Changing a Minibinder Against a SET Domain Protein

The starting design is a 92-residue minibinder that sets a helix, a strand and neighboring loops against a SET domain-containing protein from Ochrophyta. Nothing here is measured: all structures and effects on binding are predictions.

Target: MSSVIPAESKIDCSKVYVKQSNFSNEETGMFDGAFAAVAFKEGDLIEKGVMRRLPDGFDGNTCPYIFTWSTERPNKTWGMGSGCAPFYNTCKEGTANTRMVRYFDEDRFEIFATRDIAKDEELLHTYISLKWRTCFQELNDIVHQDDSEHKSEES

Starting design: SAEARLNLDLMFELAEVGYTVDWTPKGEHIVYFKDENGKTQKLILDTMSKAQKKELRALIDKARAIPDRGSPAFEAAQKEIDAFLDAVKKAQ

This is the structural model for those sequences.
Amino acid sequence: MSSVIPAESKIDCSKVYVKQSNFSNEETGMFDGAFAAVAFKEGDLIEKGVMRRLPDGFDGNTCPYIFTWSTERPNKTWGMGSGCAPFYNTCKEGTANTRMVRYFDEDRFEIFATRDIAKDEELLHTYISLKWRTCFQELNDIVHQDDSEHKSEES
Amino acid sequence: SAEARLNLDLMFELAEVGYTVDWTPKGEHIVYFKDENGKTQKLILDTMSKAQKKELRALIDKARAIPDRGSPAFEAAQKEIDAFLDAVKKAQ
Repeated sequence: MSSVIPAESKIDCSKVYVKQSNFSNEETGMFDGAFAAVAFKEGDLIEKGVMRRLPDGFDGNTCPYIFTWSTERPNKTWGMGSGCAPFYNTCKEGTANTRMVRYFDEDRFEIFATRDIAKDEELLHTYISLKWRTCFQELNDIVHQDDSEHKSEES
Repeated sequence: SAEARLNLDLMFELAEVGYTVDWTPKGEHIVYFKDENGKTQKLILDTMSKAQKKELRALIDKARAIPDRGSPAFEAAQKEIDAFLDAVKKAQ
């Protein structure tokens, strides 16, 4: 881990690390996830970073690694997040242990713990665009396929 | 809580019908919408009354029921949502 991140830095991902996701299996394939390098308490800042705007006209509906980055309807701008932000995987609404806060006018984001998180726990948030981007159709189906039989979700 | 779940559900239901949504650092739920002048405004859903949230959900369900999201009917349903959110914000 870095020893010190200056307070004025726009990027601090020093408390997050990337390795193969716990959700990798034969059905989902092998892919990376983001993990807690330290324990967090509910409400703690996990990571902060910047959003790099992609060129006008980029079609982000087919690119699962980027974020919607506009308050306009329909979305006109996509962003590539710094640090570990592209590696947080999704889960069903209400079961995530993180949330992303987007500061659209400043091209920056913050990620917060939504509950206490143990060191080495996988970090997850529910993608806002999960239900409407074409690249997420299959993932959305997987995340929601057992709702009628189960009351809890894996993290 | 049931109220926290309702706020989360409303946020994602708004996203399904084309609205930009997000959280505050404290976990409150934000929607961005167009006011009567076409200017983008922000509203925190958590500040709405139970009655206001019920009415909002009915308007969202109306939009969700329209299969052609490019149609004039869908645009009209979105404009009803915008007008409702604008009225709520102006009353604050």

The binder's first strand hydrogen-bonds to target Arg102 through Val21 and Asp22, with Asp22 adding a salt bridge. On one side, binder Thr20 and Tyr32 rest against target Thr71 and Phe104; on the other, binder Trp23 and Pro25 meet the area around target Arg99. Phe12, on the binder's first helix, covers target Glu93, Thr126 and Ile128, while binder Tyr19, Gln78 and Asp82 gather around target Arg73. Each round changes the parent, the best binder so far. Residues belong to the binder unless marked as the target's.

1. Changing threonine 20 to isoleucine and aspartate 22 to asparagine would probably compromise binding. Lacking a hydroxyl, Ile20 loses the loop's hydrogen bond to the backbone of target Ser70, and it also leaves target Phe104. Asn22 keeps the backbone bond to target Arg102 but not the salt bridge. Either change could be responsible, and neither is kept.

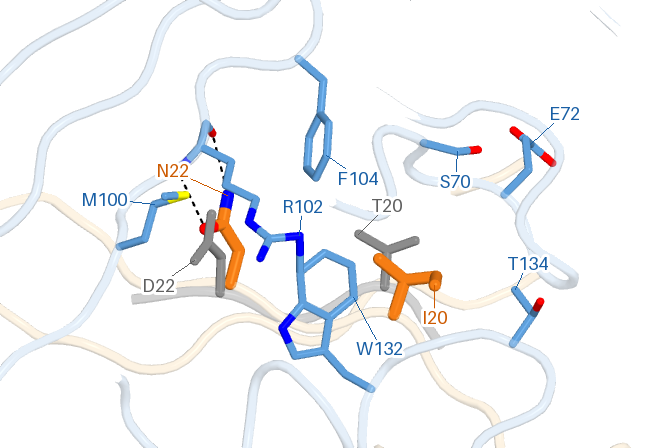
Threonine 20 to isoleucine and aspartate 22 to asparagine, with old side chains gray, new ones orange, and target residues including Ser70, Arg102 and Phe104 blue. Only one of the repeated predictions is pictured each time, with dashes for its possible hydrogen bonds; only those that persist from model to model count as bonds in the text.

2. When valine 21 to isoleucine and glutamine 78 to asparagine are modeled, the complex is destabilized, so the parent stays. Ile21 merely repeats valine's contacts with target Arg102 and Ile128. On the third helix, the shorter Asn78 hardly reaches target Arg73, which may explain the loss.

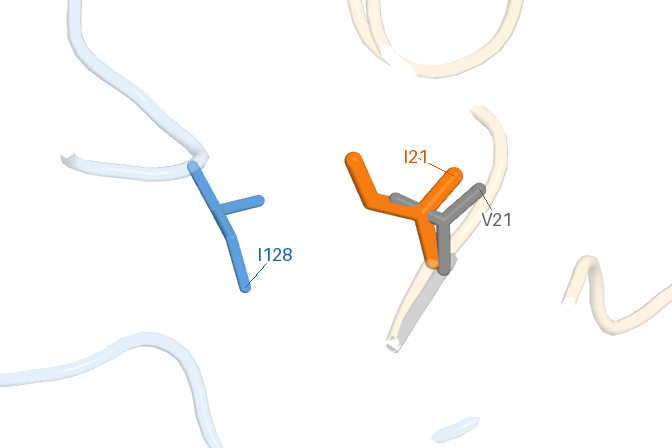
Valine 21 to isoleucine, beside target Ile128.

3. After arginine 5 to tryptophan and glycine 18 to tyrosine, predicted affinity is reduced. The new rings touch target Gly94 and Pro74 respectively, but target Glu93 loses both its hydrogen bond from Arg5 and its contact with Leu8. The added packing apparently does not repay the first helix's losses, and the pair is dropped.

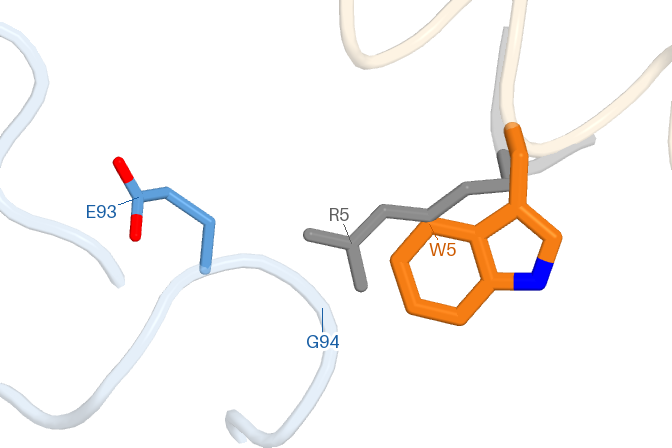
Arginine 5 to tryptophan, near target Glu93 and Gly94.

4. Applied to the parent, phenylalanine 12 to tyrosine and tyrosine 19 to arginine are predicted to disfavor binding strongly. Tyr12 gains a hydrogen bond to the backbone of target Tyr127 but leaves target Glu93 and Thr126. Target Arg73 loses the ring at 19 and its salt bridge with Asp82, perhaps because the new arginine repels it. The parent stands.

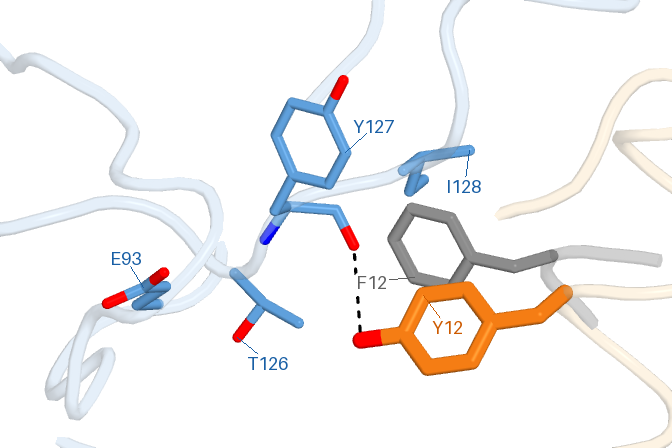
Phenylalanine 12 to tyrosine, among target Glu93, Thr126, Tyr127 and Ile128.

5. The variant with glycine 18 to tyrosine and aspartate 22 to methionine is computed to bind far less favorably than the parent and is discarded. It has no reliable placement on the target, so its contacts cannot be read. Methionine lacks aspartate's polar grip on target Arg102, and replacing glycine may strain the loop.

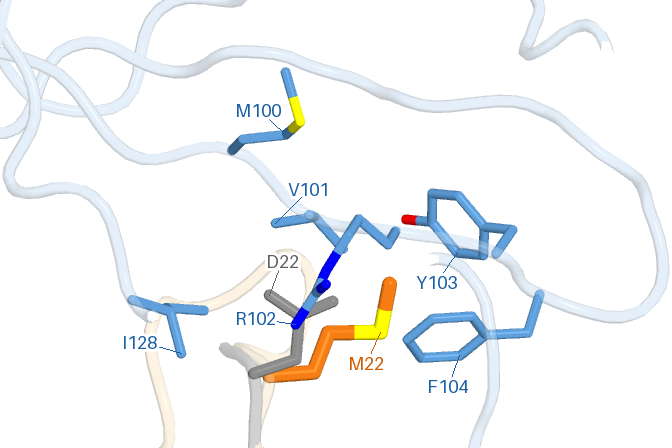
Aspartate 22 to methionine, laid onto the parent's pose near target Val101, Arg102 and Phe104.

6. With tyrosine 19 to arginine and aspartate 82 to glutamine, the complex is expected to form much less readily, and neither is kept. The binding position is again uncertain. In the parent both residues hold target Arg73, so adding a positive charge while removing a negative one plausibly spoils that site.

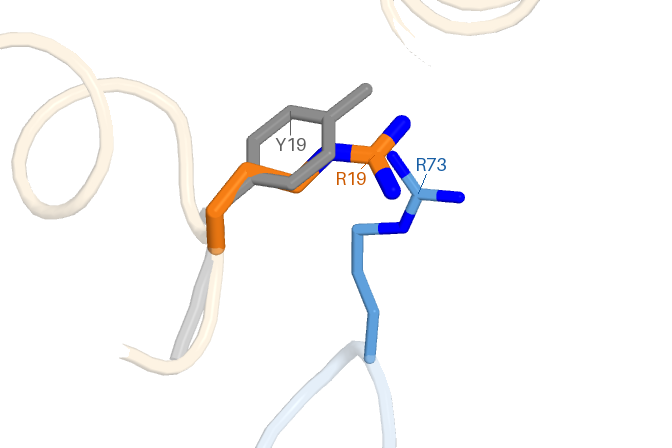
Tyrosine 19 to arginine, laid onto the parent's pose beside target Arg73.

7. Changing phenylalanine 12 to glutamine would probably improve binding, and this variant becomes the parent. The ring's packing gives way to a hydrogen bond with the backbone of target Tyr127, suggesting that this target loop suits a flexible polar partner. Elsewhere, Trp23 gains target Thr126, Thr40 meets target Thr71, and Lys34 trades its salt bridge with target Glu72 for a bond to the backbone of target Arg73.

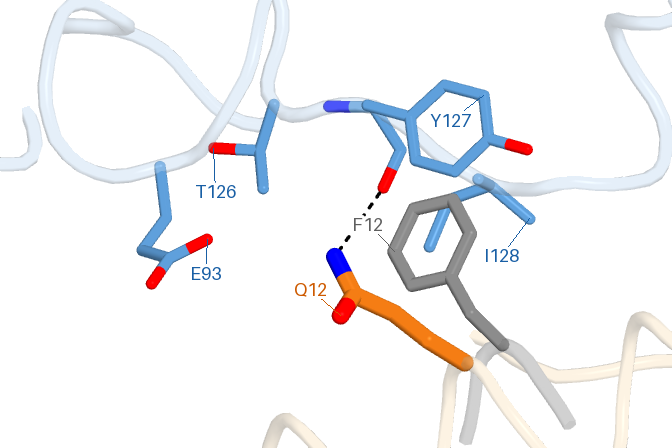
Phenylalanine 12 to glutamine, among target Glu93, Thr126, Tyr127 and Ile128.

8. When glutamine 78 to glutamate is modeled, the complex is essentially unaffected, so Gln78 stays. A salt bridge to target Arg73 replaces a hydrogen bond and packing. That arginine already pairs with Asp82, and a second acid may add little.

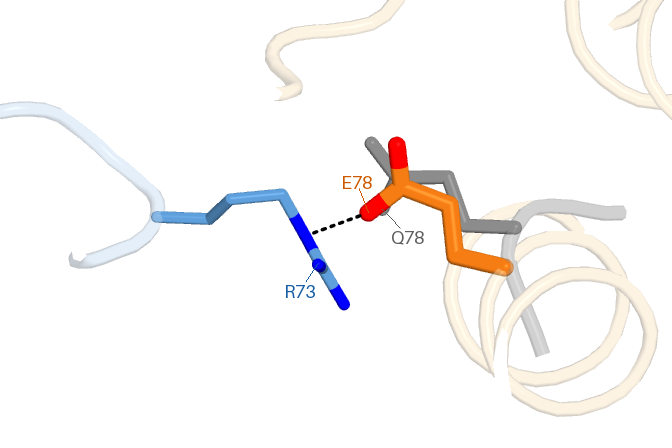
Glutamine 78 to glutamate, beside target Arg73.

9. After valine 17 to threonine and threonine 20 to lysine, predicted affinity is sharply reduced, and the pair is dropped. No dependable arrangement emerges. In the parent, Val17 makes no lasting target contact, whereas Thr20 fits against target Ser70, Thr71 and Phe104. A long, charged lysine may not fit there, though threonine at 17 could also unsettle the helix.

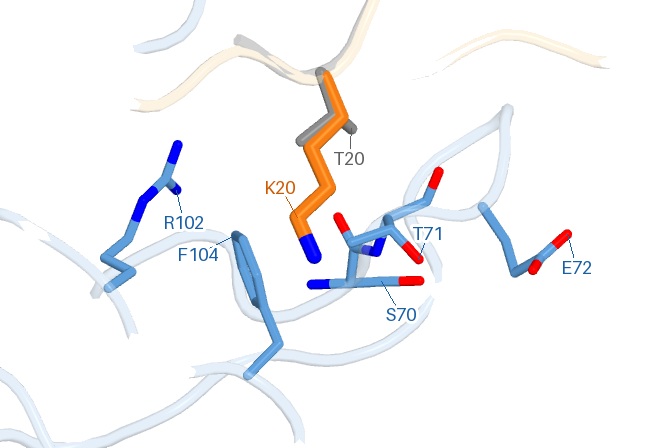
Threonine 20 to lysine, laid onto the parent's pose near target Ser70, Thr71 and Phe104.

10. Applied to the parent, leucine 8 to phenylalanine and glutamate 16 to lysine are predicted to disfavor binding. The first helix actually gains contacts, with Phe8 reaching target Thr126 and Lys16 target Leu130, while Lys34 and Thr40 lose hydrogen bonds to target Arg73 and Glu72. These mixed shifts give no clear explanation. The parent stays.

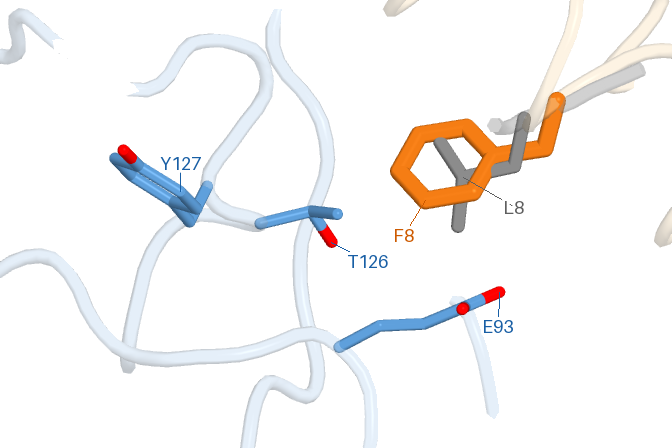
Leucine 8 to phenylalanine, near target Glu93, Thr126 and Tyr127.

11. The variant with arginine 5 to tyrosine and tyrosine 32 to methionine is computed to bind far less favorably and is set aside. Tyr5 loses the salt bridge that Arg5 makes with target Glu93 in this parent. On the second strand, Met32 still touches target Thr71 and Phe104, though perhaps less snugly than a ring.

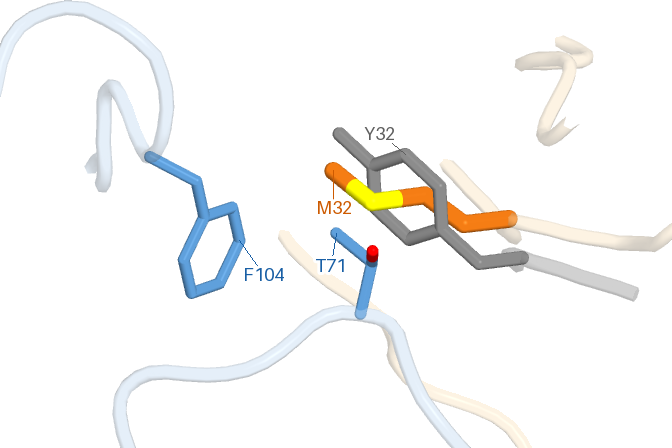
Tyrosine 32 to methionine, against target Thr71 and Phe104.

12. With aspartate 22 to glutamate and aspartate 82 to glutamine, the complex is expected to form much less readily. The binder cannot be placed with confidence. Neutral Gln82 cannot form the salt bridge to target Arg73, and the longer Glu22 may misalign with target Arg102. Both are dropped.

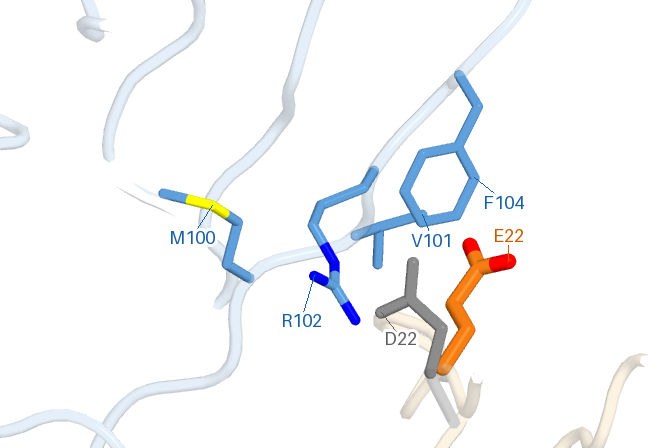
Aspartate 22 to glutamate, laid onto the parent's pose near target Val101 and Arg102.

13. Changing tyrosine 19 to phenylalanine and aspartate 22 to glycine would probably improve binding, and both are carried forward. Phe19 still lies against target Arg73, so the hydroxyl seems dispensable. Gly22 gives up its position's contacts with target Arg102, while Lys34 returns to target Glu72. The contacts do not readily explain the gain.

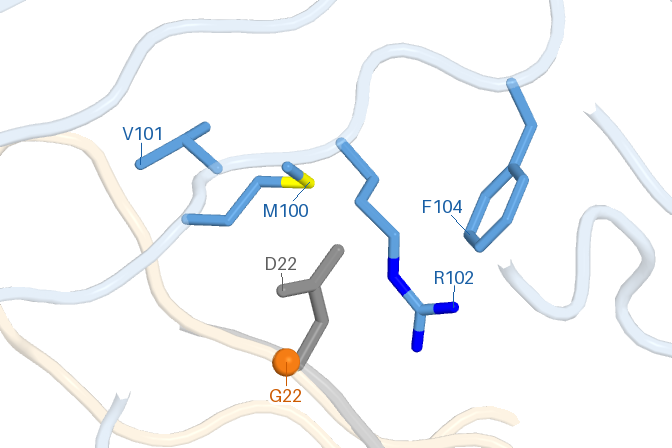
Aspartate 22 to glycine, near target Met100, Val101, Arg102 and Phe104.

14. When glycine 22 to asparagine and lysine 42 to proline are modeled, the complex is stabilized, giving a new parent. Asn22 restores packing and the backbone hydrogen bond with target Arg102, and Val21 regains target Ile128. Position 42, on the third strand, has no stable target contact before or after, but proline could contribute through the binder's shape.

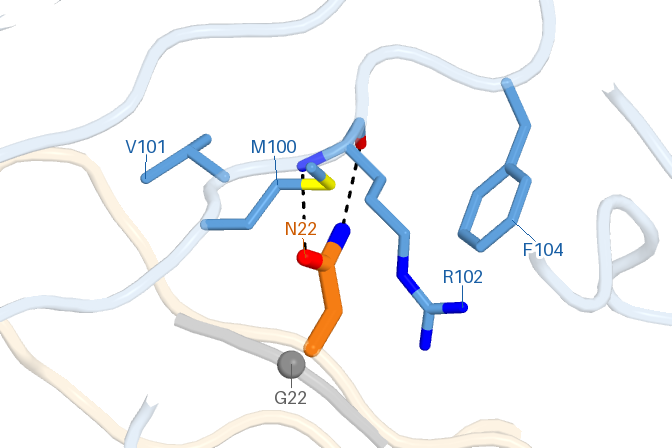
Glycine 22 to asparagine, near target Met100, Val101, Arg102 and Phe104.

15. After glutamate 16 to aspartate and asparagine 22 to aspartate, predicted affinity is reduced, and the parent stays. Asp16 touches target Lys131 and Asp22 recovers the salt bridge with target Arg102, so the contacts do not explain the loss. Aspartate's poor fit to helices, or the cost of stripping water from a charge, might.

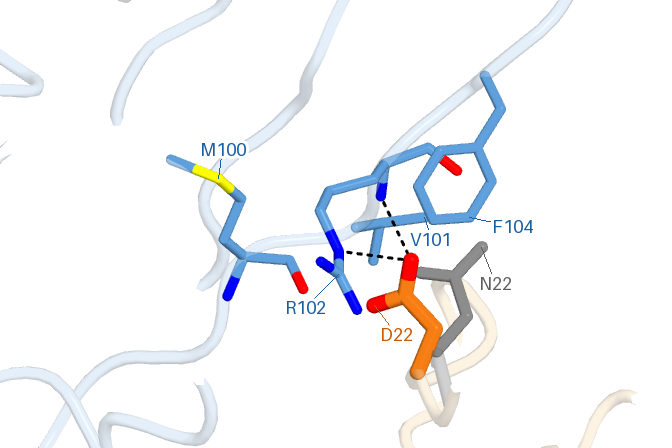
Asparagine 22 to aspartate, near target Met100, Val101, Arg102 and Phe104.

16. The variant with glutamine 12 to methionine and lysine 34 to tyrosine is computed to bind about as favorably as the parent and is not adopted. Met12 keeps contact with target Ile128 but loses the bond to target Tyr127. Tyr34, on the second strand, lies against target Glu72 and Arg73 and bonds to the latter's backbone, possibly offsetting that loss.

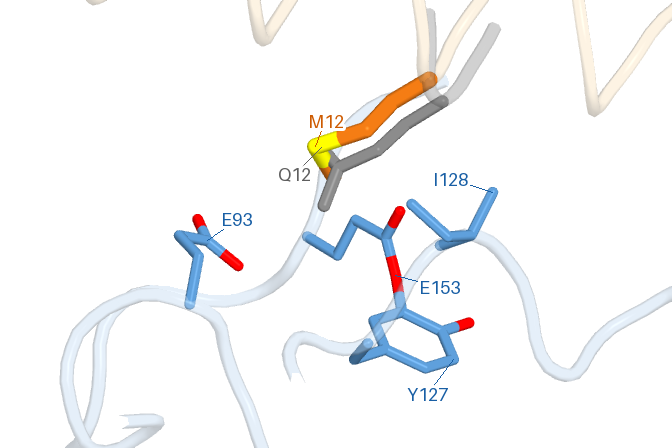
Glutamine 12 to methionine, near target Glu93, Tyr127 and Ile128.

The best design comes from round 14. It carries Gln12, Phe19, Asn22 and Pro42, and is predicted to bind far better than the start, with a confidently modeled interface.

Final design: SAEARLNLDLMQELAEVGFTVNWTPKGEHIVYFKDENGKTQPLILDTMSKAQKKELRALIDKARAIPDRGSPAFEAAQKEIDAFLDAVKKAQ

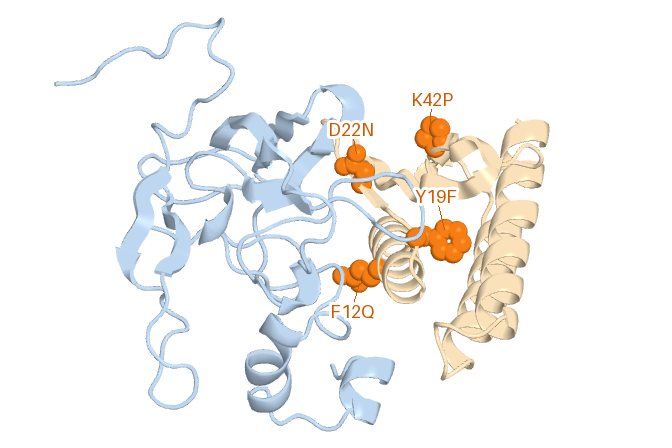
The final complex, with the target pale blue, the binder pale orange, and side chains that differ from the start as orange spheres.

The predictions favor a binder whose first strand hydrogen-bonds to target Arg102, through the backbone of Val21 and a short, neutral asparagine at 22; a salt bridge there appears unnecessary. Thr20 and Tyr32 cover target Thr71 and Phe104, while Trp23 and Pro25, never varied, pack at the strand's other end. The first helix does well with glutamine at 12 for the backbone of target Tyr127, the only gain traced to a single change, and arginine at 5 for target Glu93. Target Arg73 appears to want an aromatic ring at 19 and an acid at 82. Though the evidence comes from paired changes, the predictions argue against arginine at 19, tyrosine at 18, rings at 5, long side chains at 22, replacing Thr20, and neutralizing Asp82.